The target is a helix-turn-helix DNA binding domain protein: MAPTDDAPRHPSVQHTLELLSSSDELLAKYLAGVPFSGQEQVVRSVNYTAQEVAQHLSDGPELAAGLRKLLEARDCFERQAQIDADG

The starting antibody Fv is: VH: QVQLVQSGAEVKKPGSSVKVSCKASGGNFSNFVIHWVRQAPGQGLEYLGYIYIKLGYTNYNEKFKGRVTITADKSTSTAYMELSSLRSEDTAVYYCARLHHPFDIYNAAYWGQGTMVTVSS VL: DVVMTQSPLSLPVTLGQPASISCRSSQSIQYDPFGTLLYWFQQRPGQSPRRLIYKVSRRSSGVPDRFSGSGSGTDFTLKISRVEAEDVGVYYCMQDLGGLATFGQGTKLEIK

A model of the two together, with the target as the first chain:
């Protein structure tokens, strides 16, 4: 079944998408029109990508795996952002 | 799966206040942004404001600042809109809605059934 | 404030014929990276509004493919390829540029 904005997702896909959802701080900044920091931009970009991919692909093992890898990539990018801030 | 059920119709006198409730079922209420919109008889939709439930963050259409207050009770999954100093031109159907979350996979829109508020002397 | 202007405000259409509704914003409503947060709602007589289209051209679940949205910049269009009796109602465009939404005036679609 092709994904839609109202369709339930398989638990393996939905769980990973929930982990790739926006934080409270990012949503509050969006609602207030406040610019994102560089690290916030990284998180937002990855999370937005996950939303877009999931809206165009059906549930299945490859989507679930791809989203999990995207989450792992986000973790790496956040670590790099912290390294940049420290130094 | 998300449902928004609003309180019943109200008849109010000018100068009084009204408080409309919007009870959510399904979904994670704390993560919602609940919008309030009204529609006077025969007229178009007019935006009032919103609340981001989790943080209690609100913003209001400038036209209604000073008269509108939007709140929520997480324990009952209920949002509220209170409009004070009522006038006859406030007669309208008042809707709560979850319109769109720009970041999240939960992208569906839901509207309450509407609450008719009639202001007459 | 972003002003959304619809035309026409009244749209009588013969059953089975196409219909087109225009929405123009007073300024660009592009909000990168979120794209253009432009929506179309339908309100049938006596009912709550329902969302037809989001992000300019994406149909909500359950919306027939005879409805389509398009546009960019400040000019946006909702099209109905073949109007059916159930399409009677008022159509609103809406923008969401960072929180506070604004609606167009509405276009009343009637079968003539």
């Amino acid at each position: 079944m092709a994904p839609t904005d109202d369709a339930p997702r398989h638990p393996s896909v939905q769980h990973t998408l929930e982990l790739l959802s926006s934080s409270d701080e990012l949503l509050a900044k969006y609602l207030a029109g406040v610019p994102f920091s560089g690290q916030e931009q990284v998180v937002r970009s990855v999370n937005y990508t996950a939303q877009e991919v999931a809206q165009h692909l059906s549930d299945g093992p490859e989507l679930a795996a791809g989203l999990r890898k995207l989450l792992e990539a986000r973790d790496c990018f956040e670590r790099q952002a912290q390294i940049d801030a420290d130094g | 799966q998300v449902q928004l059920v609003q309180s019943g119709a109200e008849v109010k006198k000018p100068g009084s206040s009204v408080k409309v409730s919007c009870k959510a079922s399904g979904g994670n209420f704390s993560n919602f942004v609940i919008h309030w919109v009204r529609q006077a008889p025969g007229q178009g939709l007019e935006y009032l404001g919103y609340i981001y439930i989790k943080l209690g963050y609100t913003n209001y259409n400038e036209k209604f600042k000073g008269r509108v207050t939007i709140t929520a009770d997480k324990s009952t999954s209920t949002a509220y809109m209170e409009l004070s100093s009522l006038r006859s031109e406030d007669t309208a159907v008042y809707y709560c809605a979850r319109l769109h979350h720009p970041f999240d996979i939960y992208n569906a829109a839901y509207w309450g059934q509407g609450t008719m508020v009639t202001v007459s002397s | 404030d972003v002003v959304m202007t619809q035309s026409p405000l009244s749209l009588p259409v013969t059953l089975g014929q196409p219909a087109s509704i225009s929405c123009r914003s007073s300024q660009s409503i592009q909000y990168d990276p979120f794209g253009t947060l432009l929506y179309w709602f339908q309100q049938r007589p006596g009912q709550s509004p329902r969302r037809l289209i989001y992000k300019v051209s994406r149909r909500s679940s359950g919306v027939p493919d005879r409805f389509s949205g398009s546009g960019s910049g400040t000019d946006f269009t909702l099209k109905i390829s073949r109007v059916e009796a159930e399409d009677v109602g008022v159509y609103y465009c809406m923008q969401d540029l960072g929180g506070l939404a604004t609606f167009g005036q509405g276009t009343k679609l009637e079968i003539k």

All structures and binding outcomes here are computed predictions, with nothing measured at the bench.

Problem 1. Each chain is numbered sequentially, with H: marking heavy-chain residues, L: light-chain residues and no prefix the target's. The starting design has no reliably placed complex. What does G to E at position L:35 do?

Solution. It is predicted to bind better and becomes the incumbent, the design to beat. L:E35 forms a salt bridge with R44, which may help settle the antibody in place.

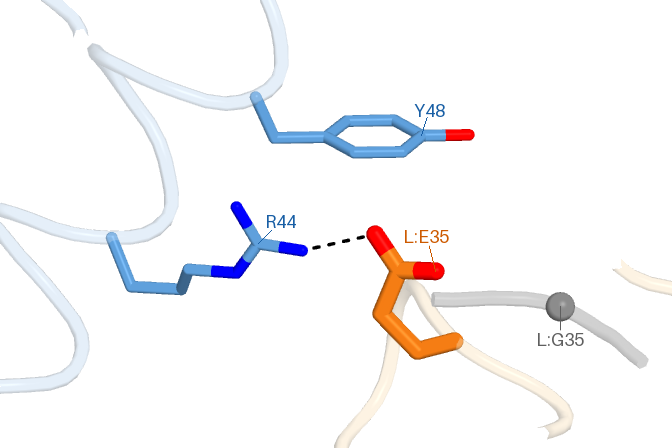
G to E at L:35 near R44 and Y48, with old side chains gray, new ones orange and target residues blue. Dashes in these pictures mark polar contacts in a single prediction; the description keeps to bonds found in a majority of the models.

Problem 2. H:H101 rests against L27, while L:G98 grazes Y30 through G33. How do H to N at position H:101 and G to Q at position L:98 fare?

Solution. The calculation favors the pair, and both are kept. H:N101 still meets L27, and L:Q98 lies against G33. Elsewhere, D6 gains a salt bridge with H:R98 and hydrogen bonds to the backbones of H:N107 and H:A108. These may explain the gain, though neither replacement can be credited alone.

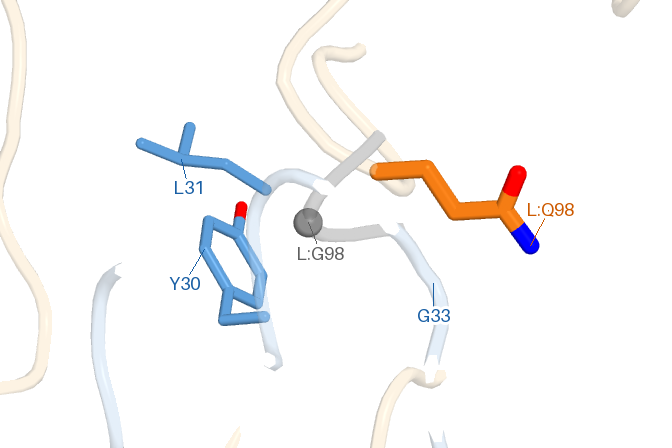
G to Q at L:98, with Y30, L31 and G33.

Problem 3. H:N101 touches L27, and L:E35 pairs with R44. What follows from N to T at position H:101 plus E to G at position L:35?

Solution. The result is far inferior by the score. Threonine retains L27, but glycine only brushes Y48, and the H:N107 bond to D6 disappears. Losing the R44 salt bridge probably contributes.

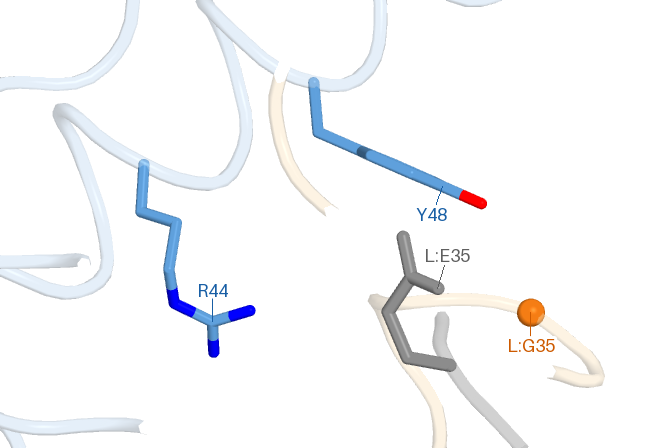
E to G at L:35, with R44 and Y48.

Problem 4. H:Y52 hydrogen-bonds to D24 and touches L27 and L31; H:F103 nestles among L27, Y30, F36 and R44. What about Y to N at position H:52 with F to L at position H:103?

Solution. Predicted binding is much worse. H:N52 keeps only L31, although H:L103 preserves the old contacts and adds L26 and a backbone bond with S22. H:A108 loses its bond to D6. One or both aromatic rings may supply packing that smaller groups cannot.

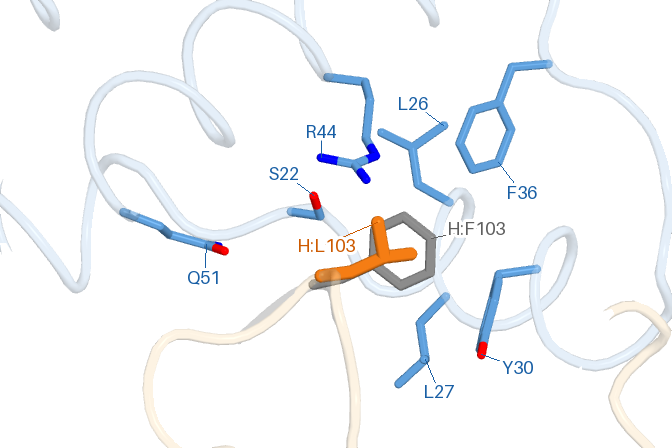
F to L at H:103, amid S22, L26, L27, Y30, F36 and R44.

Problem 5. H:A108 lies against D5 and D6, bonding to D6 through its backbone. How does A to P at position H:108 compare?

Solution. It is expected to hurt. Proline still touches D6 but has no amide hydrogen to donate, a likely cause. The H:R98 salt bridge also goes, along with H:Y106's bonds to Q14 and E18.

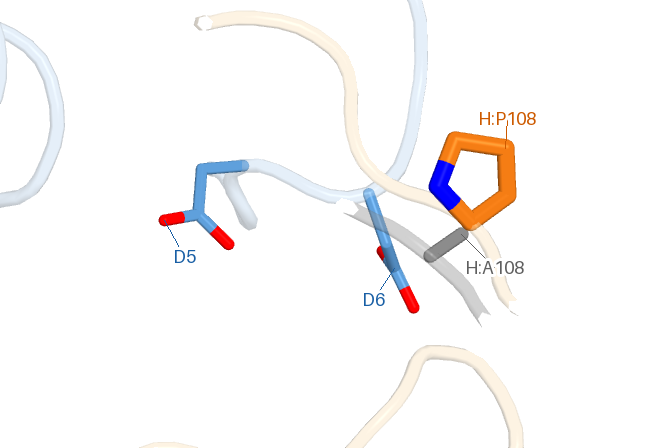
A to P at H:108, with D5 and D6.

Problem 6. L:R58 makes a salt bridge with E52. What happens with R to Y at position L:58?

Solution. The score hardly moves, so the incumbent stays. Tyrosine leans on E52 and hydrogen-bonds to it, apparently compensating for the lost charge pair.

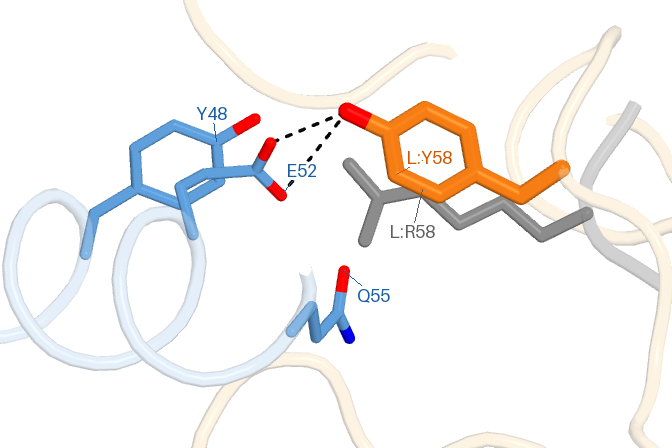
R to Y at L:58, with Y48, E52 and Q55.

Problem 7. L:S61 contacts T4, and its backbone bonds to D5. What does S to D at position L:61 bring?

Solution. The calculation has no clear preference, and serine remains. Aspartate keeps those contacts and adds a bond to the D5 backbone, but repulsion between the neighboring carboxylates may cancel the benefit.

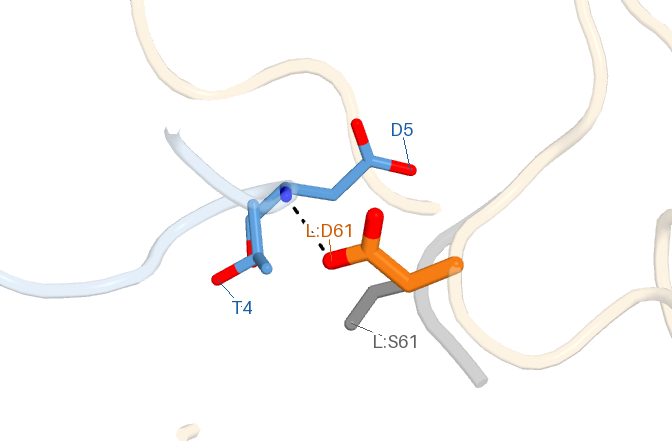
S to D at L:61, with T4 and D5.

Problem 8. L:F34 covers R44, S45 and Y48, while framework residue L:Y54 skims D5 and Q55. How do F to L at position L:34 and Y to W at position L:54 perform?

Solution. They score about level with the incumbent and are dropped. Leucine retains only Y48, adding a backbone bond to it, while tryptophan settles against Q55. Gains and losses may balance.

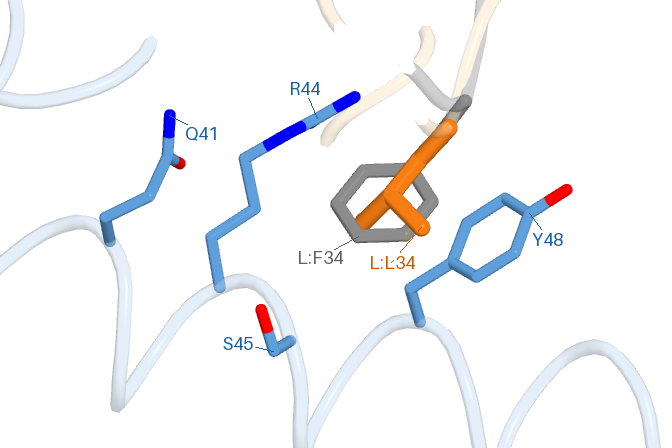
F to L at L:34, with R44, S45 and Y48.

Problem 9. H:N101 sits against L27. What is the effect of N to V at position H:101?

Solution. Valine is disfavored by the calculation. It makes no lasting target contact, and H:N107 loses its bond to D6. Its branched side chain may disturb the shape of this loop, CDR-H3.

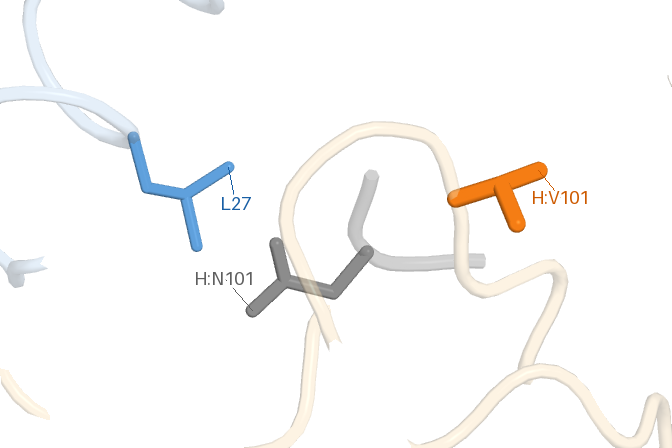
N to V at H:101, with L27.

Problem 10. H:Y57 has no consistent partner, and H:D104 just reaches S21 and Q51. What comes of Y to D at position H:57 with D to N at position H:104?

Solution. Predicted binding is essentially unchanged, and neither is kept. H:D57 remains unengaged and H:N104 merely grazes S21, suggesting that these side chains contribute little.

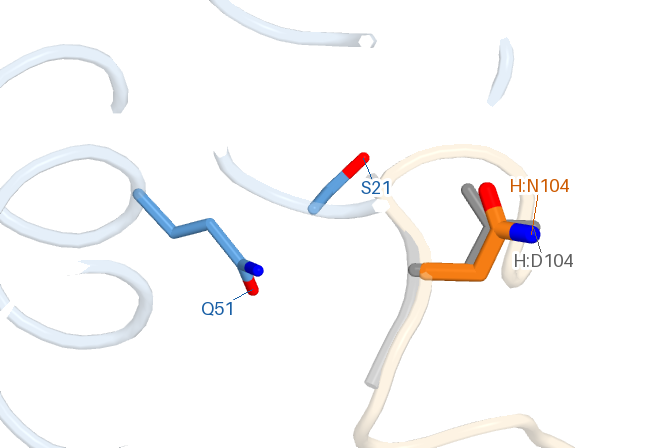
D to N at H:104, with S21 and Q51.

Problem 11. H:N101 meets L27, while H:A108 touches D5 and bonds to D6. How do N to W at position H:101 and A to Y at position H:108 fare?

Solution. Together they are inferior by the score. The rings touch the same partners, but D6 loses both backbone bonds and its H:R98 salt bridge. The extra bulk plausibly displaces the loop.

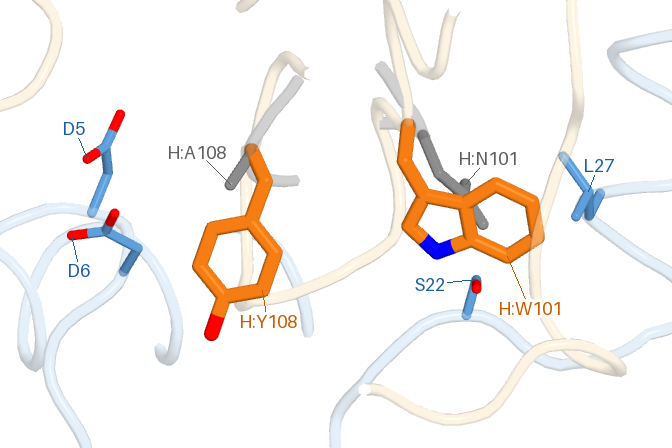
A to Y at H:108 and N to W at H:101, with D5, D6 and L27.

Problem 12. L:S61 touches T4 and bonds to D5. What about S to Y at position L:61?

Solution. It is expected to make little difference, leaving the incumbent in place. Tyrosine gives up T4 but keeps the backbone bond to D5, which may explain why this position accepts such different side chains.

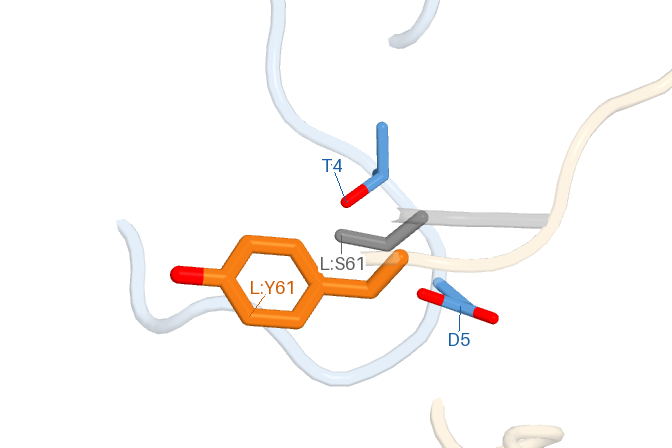
S to Y at L:61, with T4 and D5.

Problem 13. H:L55 brushes D24 and A28; L:F34 spans R44, S45 and Y48. What do L to Y at position H:55 and F to Y at position L:34 do?

Solution. This design is superior by the score and becomes the incumbent. H:Y55 rests more fully on D24 and A28, while L:Y34 keeps R44 and Y48 and hydrogen-bonds to S45. Either gain could outweigh the bond to D24 that H:Y52 loses.

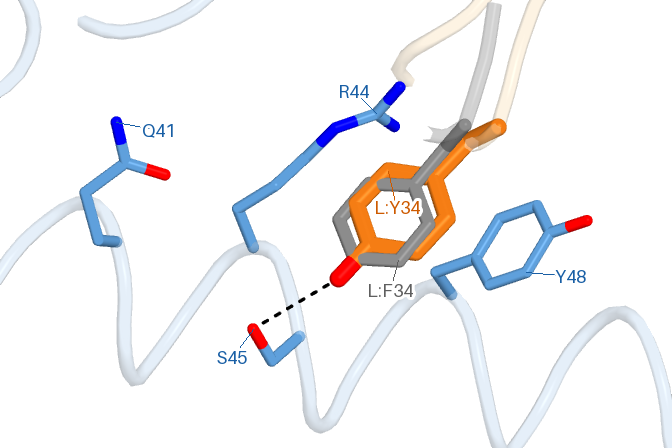
F to Y at L:34, with R44, S45 and Y48.

Problem 14. H:R98 pairs with D6, and L:G99 lightly touches Y30 and L31. What follows from R to G at position H:98 with G to N at position L:99?

Solution. The calculation strongly disfavors them. L:N99 contacts L31 and bonds to its backbone, but H:G98 holds nothing, and H:Y106 and H:N107 let go of D6. Unraveling that network is the likely cost.

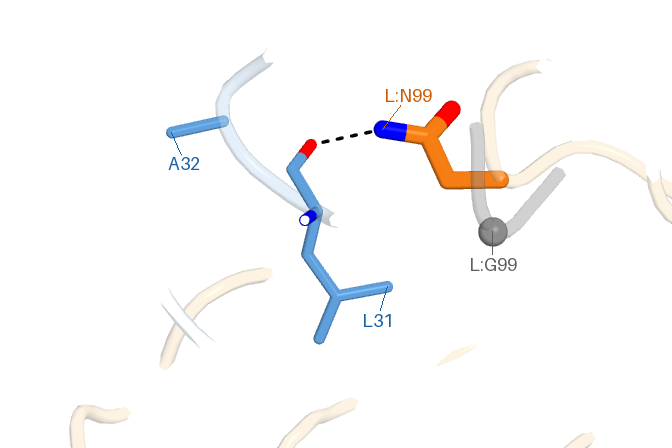
G to N at L:99, with L31 and A32.

Problem 15. L:R59 grazes D5, and the backbone of L:D96 bonds to Y30. How do R to K at position L:59 and D to Y at position L:96 compare with the incumbent?

Solution. The variant is predicted to bind worse. L:Y96 keeps the bond, L:K59 has no stable contact, and L:S61 loses its packing against D5. These small shifts do not clearly explain the decline.

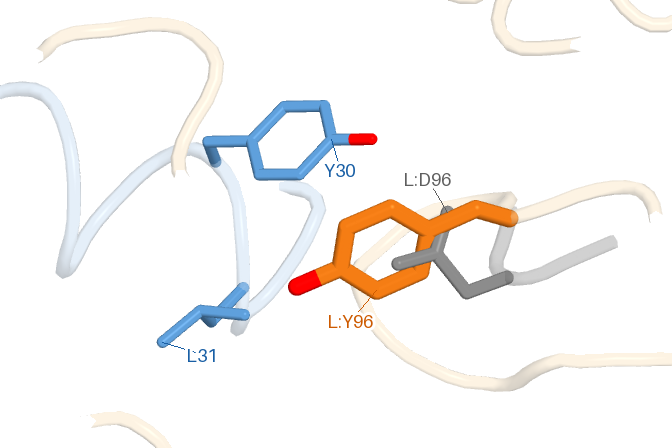
D to Y at L:96, with Y30 and L31.

Problem 16. H:A108 still touches D5 and bonds to D6. What does A to P at position H:108 do in the present incumbent?

Solution. Proline is again inferior by the score. It touches D6 without the backbone bond, and the H:R98 salt bridge breaks. New contacts from H:Y57 to L31 and A32 seem insufficient to compensate.

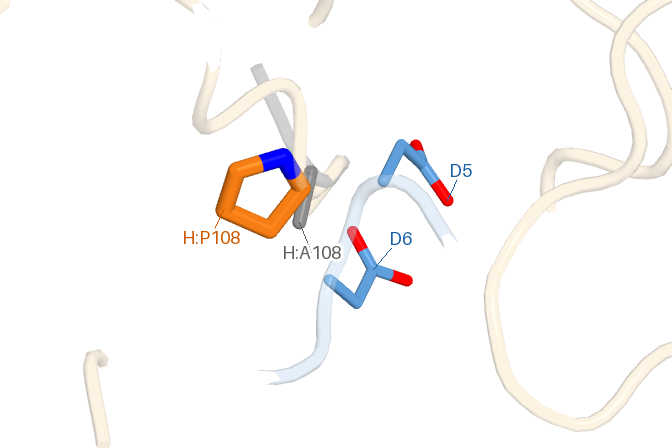
A to P at H:108, beside D5 and D6.

Problem 17. H:Y50 leans against L31. What happens with Y to F at position H:50?

Solution. The calculation finds a near tie, so tyrosine stays. Phenylalanine also meets L31, suggesting that the hydroxyl is dispensable.

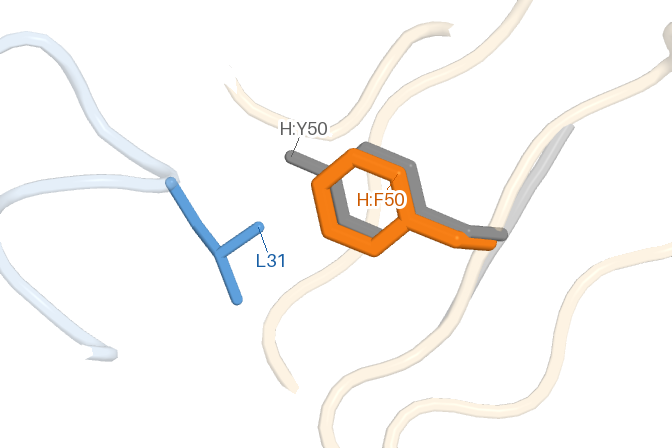
Y to F at H:50, with L31.

Problem 18. H:N31 makes glancing contact with D24 and L27. How does N to K at position H:31 fare?

Solution. It is expected to help and is adopted. Lysine forms a salt bridge with D24 and a hydrogen bond to S22, while H:Y52 gains a bond to the D24 backbone. A long, positive side chain probably suits this acidic spot.

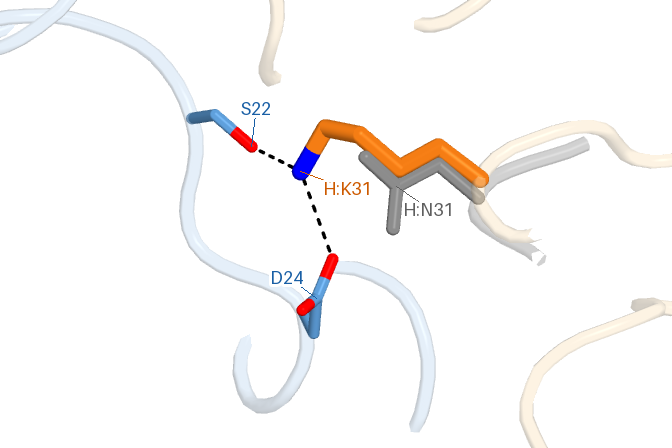
N to K at H:31, with S22 and D24.

The best design overall carries H:K31, H:Y55, H:N101, L:Y34, L:E35 and L:Q98. It is predicted to bind far better than the start, with moderate confidence in the modelled interface.

Its sequence is: VH: QVQLVQSGAEVKKPGSSVKVSCKASGGNFSKFVIHWVRQAPGQGLEYLGYIYIKYGYTNYNEKFKGRVTITADKSTSTAYMELSSLRSEDTAVYYCARLHNPFDIYNAAYWGQGTMVTVSS VL: DVVMTQSPLSLPVTLGQPASISCRSSQSIQYDPYETLLYWFQQRPGQSPRRLIYKVSRRSSGVPDRFSGSGSGTDFTLKISRVEAEDVGVYYCMQDLQGLATFGQGTKLEIK

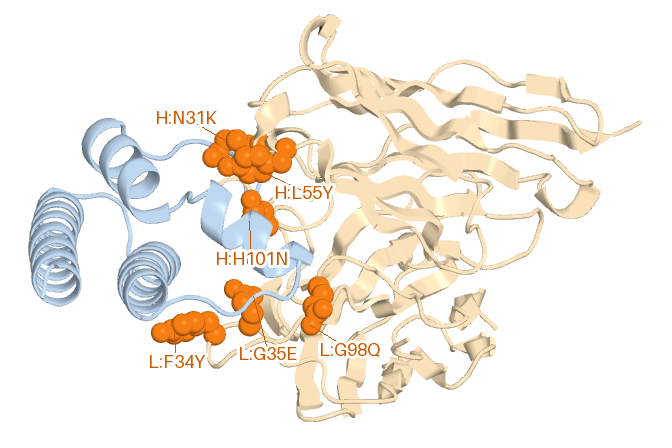
The final complex, with the target pale blue, the binder pale orange and side chains that differ from the start as orange spheres.

The predictions favor a binder that complements the target's charges: H:K31 and H:K54 at D24, H:R98 at D6, and acidic CDR-L1 residues near R44. Glutamate at L:35 brings the early gain, although L:D32 makes the R44 salt bridge in the final model. L:K55 and L:R58 pair with E52, where a hydrogen-bonding tyrosine at L:58 scores about as well.

They also favor aromatic rings at H:52, H:55 and H:103 over the largely hydrophobic patch of L27, A28, Y30, L31 and F36, and tyrosine at L:34 beside S45 and Y48, though this evidence comes from paired replacements. Positions H:50 and L:61 tolerate the alternatives tried.

Finally, the calculation prefers a CDR-H3 whose backbone can bond to D6, with asparagine at H:101 and alanine at H:108. It argues against proline at H:108, valine at H:101, bulky rings at both together, and combinations that strip the charge from H:98 or L:35.